# Editing a nanobody against a helix-turn-helix regulator

The target was a helix-turn-helix transcriptional regulator from Eubacteriales, or possibly one domain of it: MQYIETHYGEPVSLEVLSRSANISKSECLRCFKAALQTTPYQYLTGYRLSKAAALLENTDLPITQVADRVGFSQLSHFGKQFKEKTGITPSQYRKKSCGSCF

The starting binder was a 122-residue nanobody (VHH): QVQLVESGGGVVQAGGSLRLSCAASGSLSDINVVAWYRQAPGNVRRLVAAIDLIFNTPNYEDSVRGRFTISRDNAENTVSLQMNSLKPEDTAIYYCNVVRIDPRTGRRYNSWGQGTQVTVSS

The starting site centered on the target's helical residues Y43 and Y47, flanked by F32 through Q37 and by R48 and K51. All three binder CDR loops met these tyrosines, and CDR3 also reached target Y8 through V12. Residues are numbered sequentially along each chain, without an antibody scheme.

All structures and binding changes here were computed predictions, not measurements. Each mutant was made from, and compared with, the parent sequence, meaning the best design up to that point.

## 1. N110G

Binder N110, in CDR3, only grazed target S20. In a word, the predicted effect of N110G was neutral, and the parent sequence stayed. Glycine made no steady contact, although the pose shifted and binder I101 gained packing against target F32. The asparagine side chain had probably contributed little.

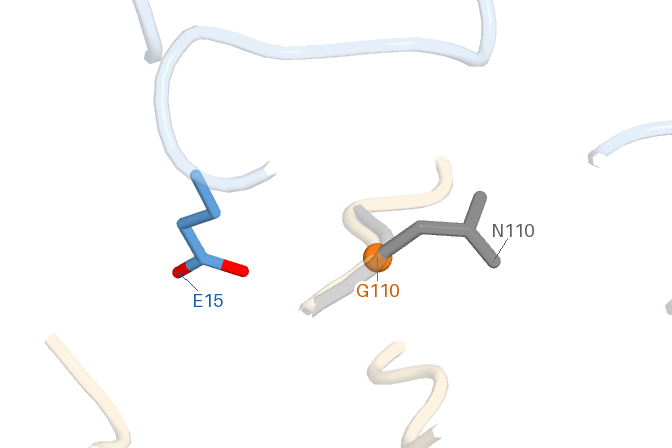
N110G near target E15, with the old binder laid onto the new pose, the old side chain in gray, the new residue in orange and the target in blue. Each close-up shows one of several predicted models, with close polar atoms joined by dashes; the text counts only contacts that most of the models share.

## 2. F55M

Binder F55, in CDR2, lay against target Y43 and G46. The prediction rated the effect of F55M on binding as strongly unfavorable, and the edit was dropped. The mutant could not be placed confidently. A helical glycine leaves a shallow hollow, which a flat ring may cover better than flexible methionine.

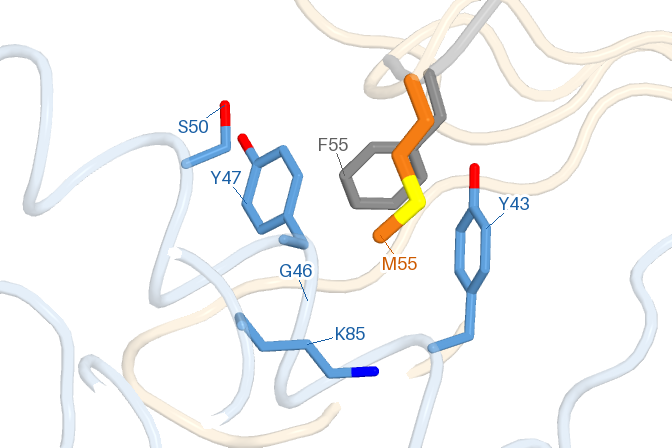
F55M with target Y43, G46, Y47, S50 and K85.

## 3. R107Q+Y109A

In the binder's CDR3, R107 hydrogen-bonded to the backbone of target G9 and touched G9 through P11, while binder Y109 rested on target Y8 and G9. The computed effect of the pair on binding was negative, so neither edit was kept. No reliable pose emerged. Shorter side chains may have loosened the hold on this stretch, but their separate effects were unknown.

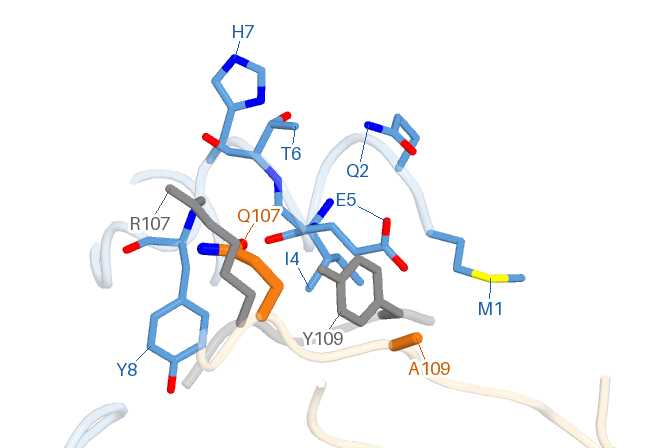
R107Q+Y109A with the target's N-terminal residues, including I4, H7 and Y8.

## 4. I101H+R107S

Binder I101, in CDR3, sat among target V12, Y43 and Y47, its backbone hydrogen-bonding to Y47. Binder R107 held target G9 through P11. With I101H+R107S, the binder was predicted to be far weaker than the parent sequence, which stayed. Its pose was uncertain. Polar histidine plausibly suited the hydrophobic cluster poorly, though losing the arginine could also have mattered.

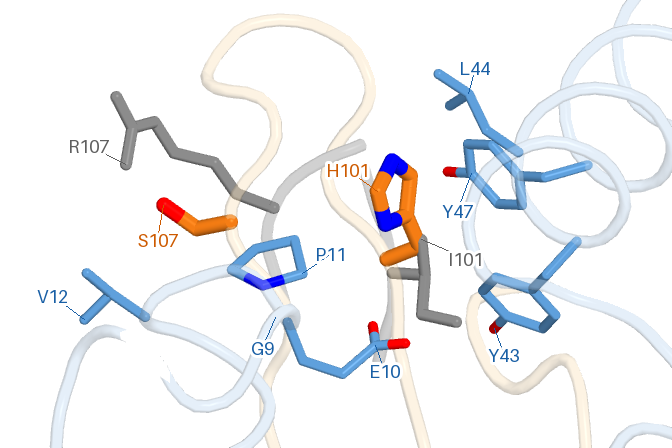
I101H+R107S with target G9 through V12, Y43, L44 and Y47.

## 5. G106N

Binder G106, in CDR3, lightly brushed target E10, P11, V12, L44 and R48. The one-word prediction for G106N was worse, and glycine remained. No dependable contacts could be assigned. Asparagine may have crowded this space or disfavored a backbone turn that glycine allowed.

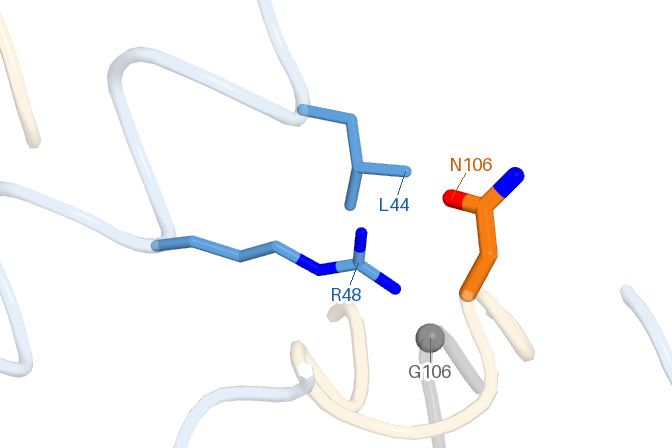
G106N with target L44 and R48.

## 6. T57V

Binder T57, in CDR2, had no consistent contact with the target. The modelled effect of T57V on binding came out as unfavorable, and the edit was discarded. The mutant had no trustworthy pose. Valine replaces threonine's hydroxyl with a methyl group, but the contacts did not explain why that mattered.

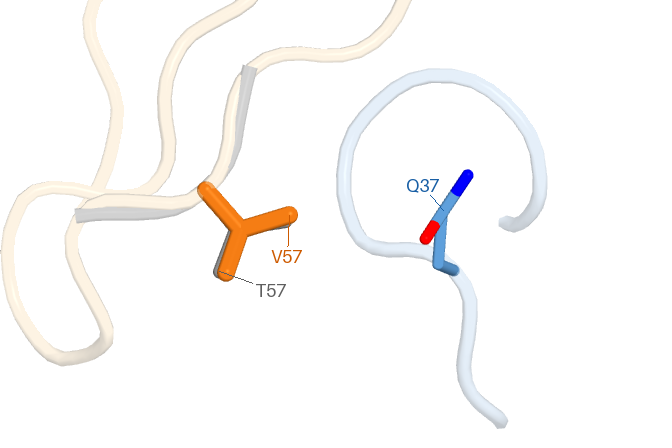
T57V laid onto the parent's pose, near target Q37.

## 7. S111N

Binder S111, in CDR3, made no lasting contact with the target. The expected effect of S111N on binding was neutral, leaving the parent sequence in place. The pose moved, but asparagine found no steady partner either, which probably accounted for the tolerance.

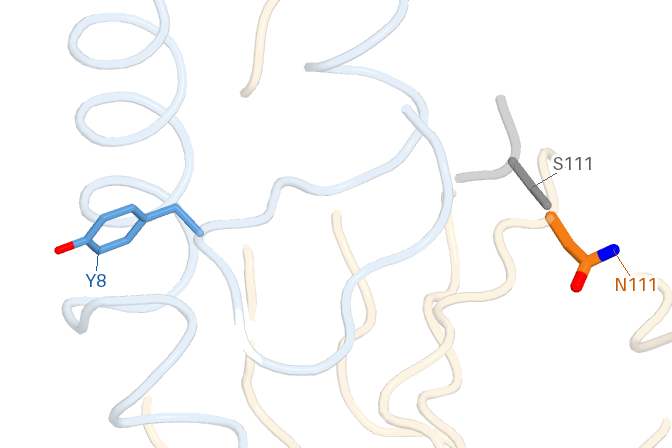
S111N with target Y8.

## 8. P103V

Binder P103, in CDR3, pressed against target Y47 and K51, and its backbone hydrogen-bonded to target R48. The binder with P103V was predicted to be stronger than the parent sequence and replaced it. In a shifted pose, valine kept those contacts and added packing against target R48 and V70. Its branched, nonpolar side chain likely filled the space among these residues more fully than the proline ring had.

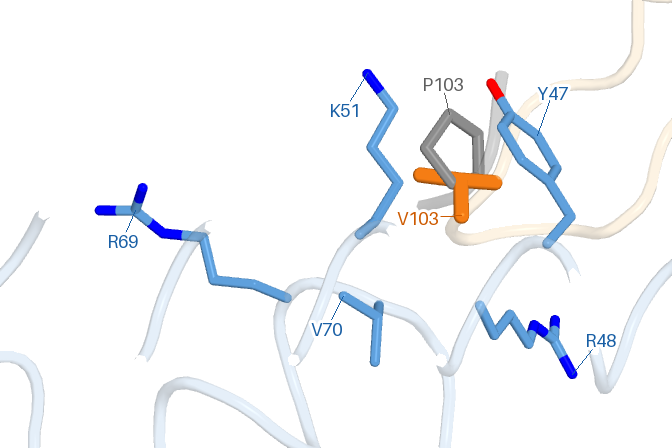
P103V with target Y47, R48, K51, R69 and V70.

## 9. F55H

Binder F55 now touched target S50 as well as Y43 and G46. Put briefly, F55H was predicted to be far worse, and it was rejected. No reliable placement was found. Histidine keeps a flat ring but is smaller and more polar. Together with F55M, this suggested a need for both aromatic shape and hydrophobicity.

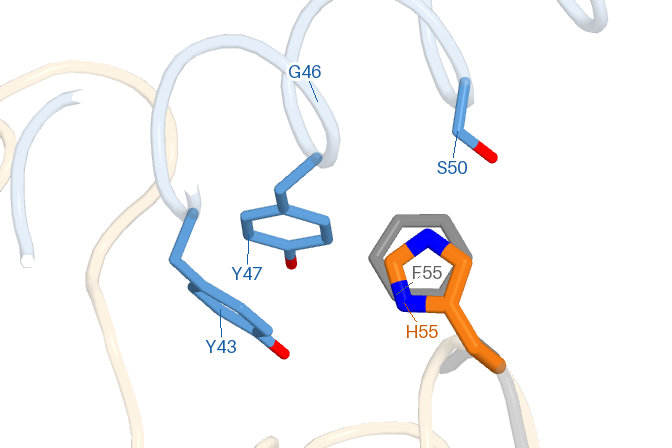
F55H laid onto the parent's pose, with target Y43, G46, Y47 and S50.

## 10. V103L+R108H

Binder V103 nestled among target Y47, R48, K51 and V70, while binder R108, also in CDR3, lay against target L14 and F32. The prediction classed the pair's effect on binding as highly unfavorable, and both edits were dropped. The pose was unresolved. Leucine may have overfilled the space, or histidine may have lacked arginine's reach, but neither was tested alone.

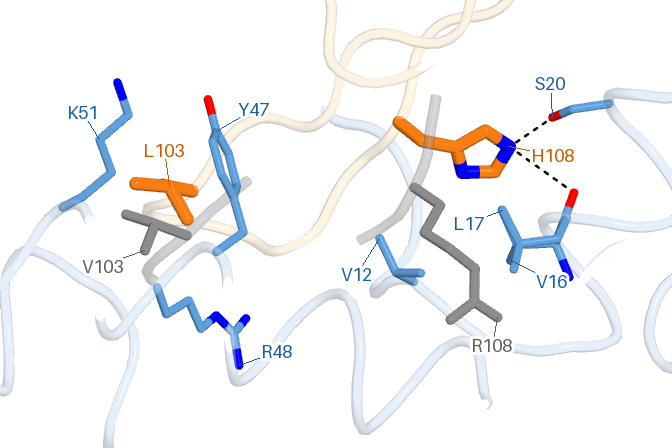
V103L+R108H with target V12, V16, L17, S20, Y47, R48 and K51.

## 11. N59Y

Binder N59, in CDR2, hydrogen-bonded to the backbone of target A35 and leaned on target Q37. The computed effect of N59Y on binding was sharply negative, so asparagine stayed. The new contacts were uncertain. A bulky tyrosine probably could not reproduce the short amide's bond near the end of the target helix.

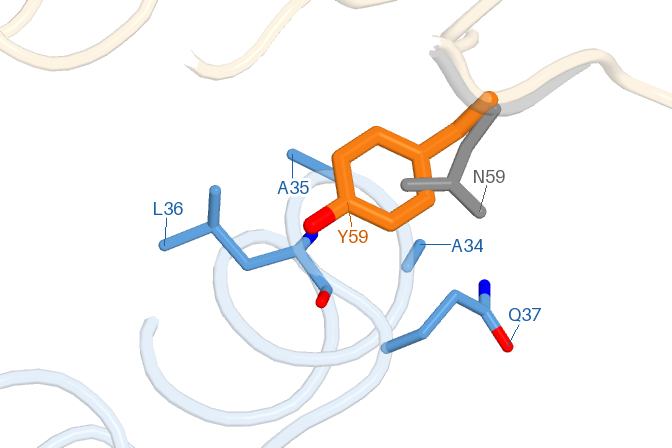
N59Y laid onto the parent's pose, with target A34 through Q37.

## 12. D52Y+I54V

In CDR2, binder D52 touched and hydrogen-bonded to target Y43, and binder I54 lay against target Y47. The double mutant was modelled as a much weaker binder than the parent sequence and was set aside. It lacked a dependable pose. Tyrosine could have disrupted the hydrogen bond, and valine could have reduced packing, but the blame could not be divided.

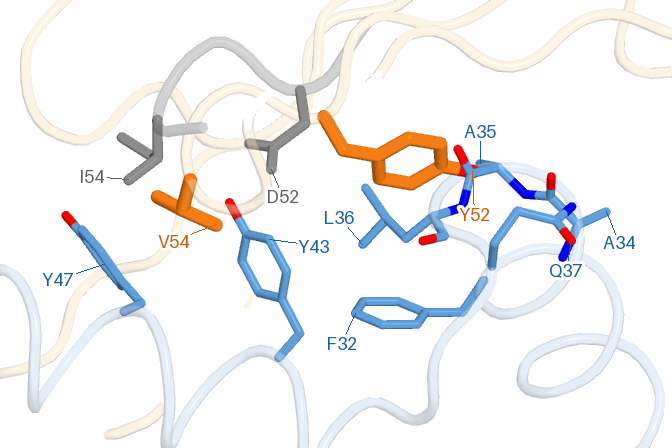
D52Y+I54V laid onto the parent's pose, with target residues including L36, Y43 and Y47.

## 13. P58I+N110T

Binder P58, in CDR2, had no steady target partner, while binder N110 now rested against target L17. In a word, the prediction for P58I+N110T was better, and both edits joined P103V in the parent sequence.

The pose shifted. Binder T110 hydrogen-bonded to target E15 and formed backbone-to-backbone hydrogen bonds with target V16 and S18. Binder framework residue Y37 gained a hydrogen bond to the backbone of target C31, and binder N59 gained bonds to target Q37 and the backbone of target A34. These polar contacts may have explained the gain. Binder I58 made no steady contact, but removing proline could have relaxed CDR2, so neither edit earned sole credit.

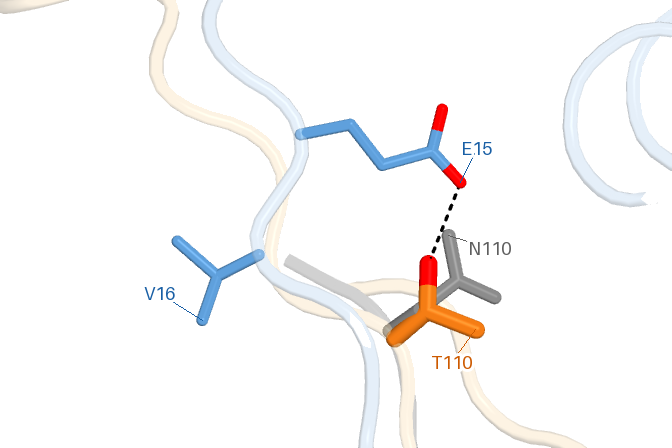
N110T with target E15 and V16, the old binder laid onto the new pose.

## 14. R104S

Binder R104, in CDR3, formed a salt bridge with target D68, hydrogen-bonded to that residue's backbone and lay along target R69. Its own backbone bonded to target R48. The predicted effect of R104S on binding was rated very unfavorable, and arginine was retained. No trustworthy pose resulted. Short, uncharged serine could not replace the salt bridge, a likely cause of the loss.

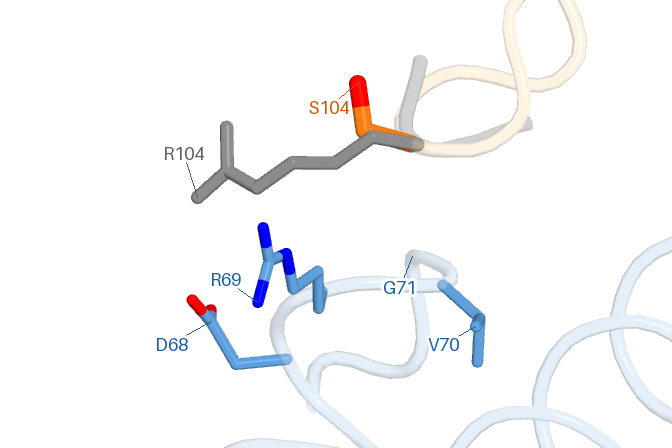
R104S laid onto the parent's pose, with target D68 through G71.

## 15. N59L+T105Y

Binder N59 hydrogen-bonded to target Q37 and the backbone of target A34, while binder T105, in CDR3, just skimmed target R48. The modelled effect of the pair on binding was strongly negative, and the parent sequence stood. The mutant's placement was doubtful. Leucine's side chain cannot form hydrogen bonds, so the result fitted the preference for a small polar residue inferred from N59Y, though bulk at binder position 105 could also have hurt.

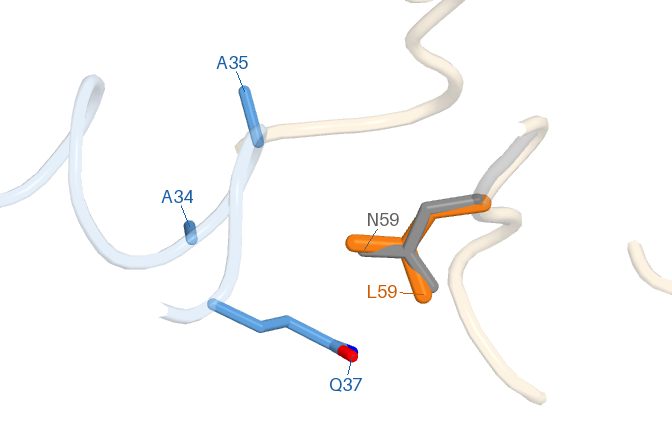
N59L laid onto the parent's pose, with target A34, A35 and Q37.

## 16. V103P+R104K

Binder V103 contacted target Y47, R48, K51 and V70, and binder R104 engaged target R48, D68 and R69. With V103P+R104K, the binder was expected to be far weaker than the parent sequence, so neither edit advanced. No contacts could be assigned reliably. Proline had already fared worse than valine here. Lysine kept the charge but lacked arginine's broad hydrogen-bonding group, which may have added to the loss.

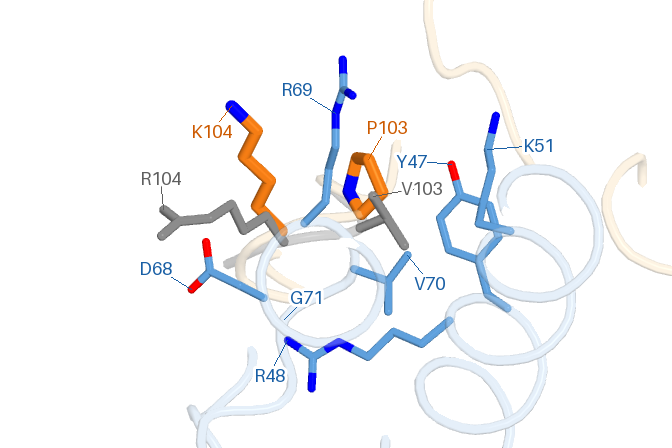
V103P+R104K laid onto the parent's pose, with target Y47, R48, K51 and D68 through G71.

## 17. T110R

Binder T110 hydrogen-bonded to target E15 and paired its backbone with those of target V16 and S18. The short verdict on T110R was a far worse prediction, and threonine stayed. The mutant could not be positioned with confidence. Despite the acidic target E15 nearby, a long, charged side chain may have been hard to accommodate beside the nonpolar target residues C28, C31 and F32.

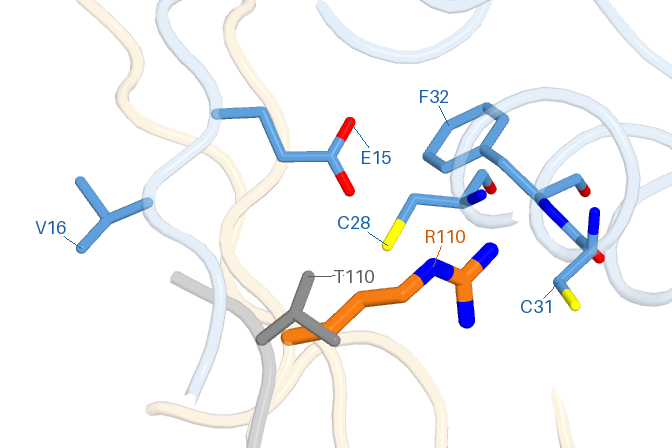
T110R laid onto the parent's pose, with target E15, V16, C28, C31 and F32.

## 18. T110M

Binder T110 still held its hydrogen bonds to target E15, V16 and S18. The prediction rated the effect of T110M on binding as favorable, and the edit was kept. Methionine exchanged those bonds for packing against target C28, C31 and F32. Elsewhere, binder V33 lost contact with target L36, and binder L47 and A50 with target A35. A flexible, nonpolar side chain apparently suited the cysteine and phenylalanine patch well enough to outweigh these losses. Glycine, asparagine and threonine were probably too short or polar to exploit it, and arginine's charge likely counted against it.

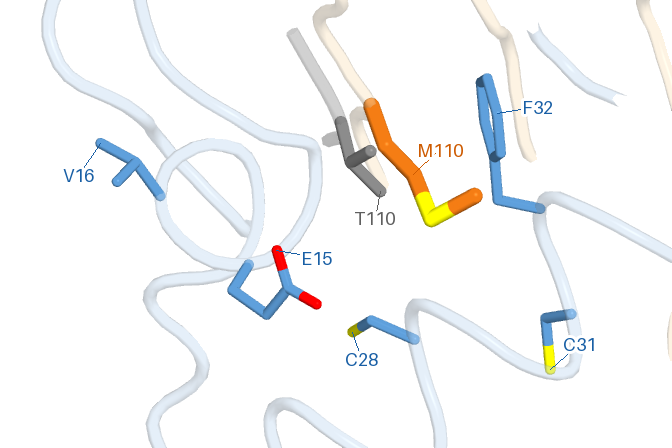
T110M with target E15, V16, C28, C31 and F32.

## What the target wants from a binder

The best design overall carried P58I+P103V+N110M relative to the start, had a confidently modelled interface and was predicted to bind far better: QVQLVESGGGVVQAGGSLRLSCAASGSLSDINVVAWYRQAPGNVRRLVAAIDLIFNTINYEDSVRGRFTISRDNAENTVSLQMNSLKPEDTAIYYCNVVRIDVRTGRRYMSWGQGTQVTVSS

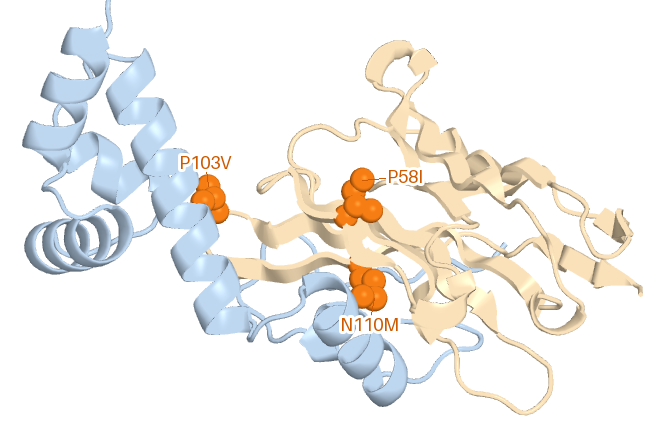
The final complex, with the target in pale blue, the binder in pale orange and the side chains that differ from the start as orange spheres.

The predictions favored hydrophobic cover over target Y43 and Y47, supplied by binder I54, F55 and I101, with binder D52 hydrogen-bonding to target Y43. Of these, only position 55 was tested alone, and phenylalanine beat both methionine and histidine. Around this center, they favored a compact, branched valine at binder position 103, against target Y47, R48, K51 and V70, and a long, nonpolar methionine at 110, against target C28, C31 and F32. The binder's framework also contributed, with Y37 and W112 both meeting target C31.

Among polar contacts, the predictions favored arginine at binder position 104, paired with target D68, and a small amide at 59, bonded to target Q37. They also favored keeping binder G106 and T57, despite little or no direct contact. The separate value of binder I58 remained unknown.

The predictions argued against removing the salt bridge at binder position 104, adding bulk at 59 or placing arginine at 110. Paired edits involving binder positions 52, 54, 101 and 107 through 109 also fared poorly, which called for caution there without showing that each residue was essential.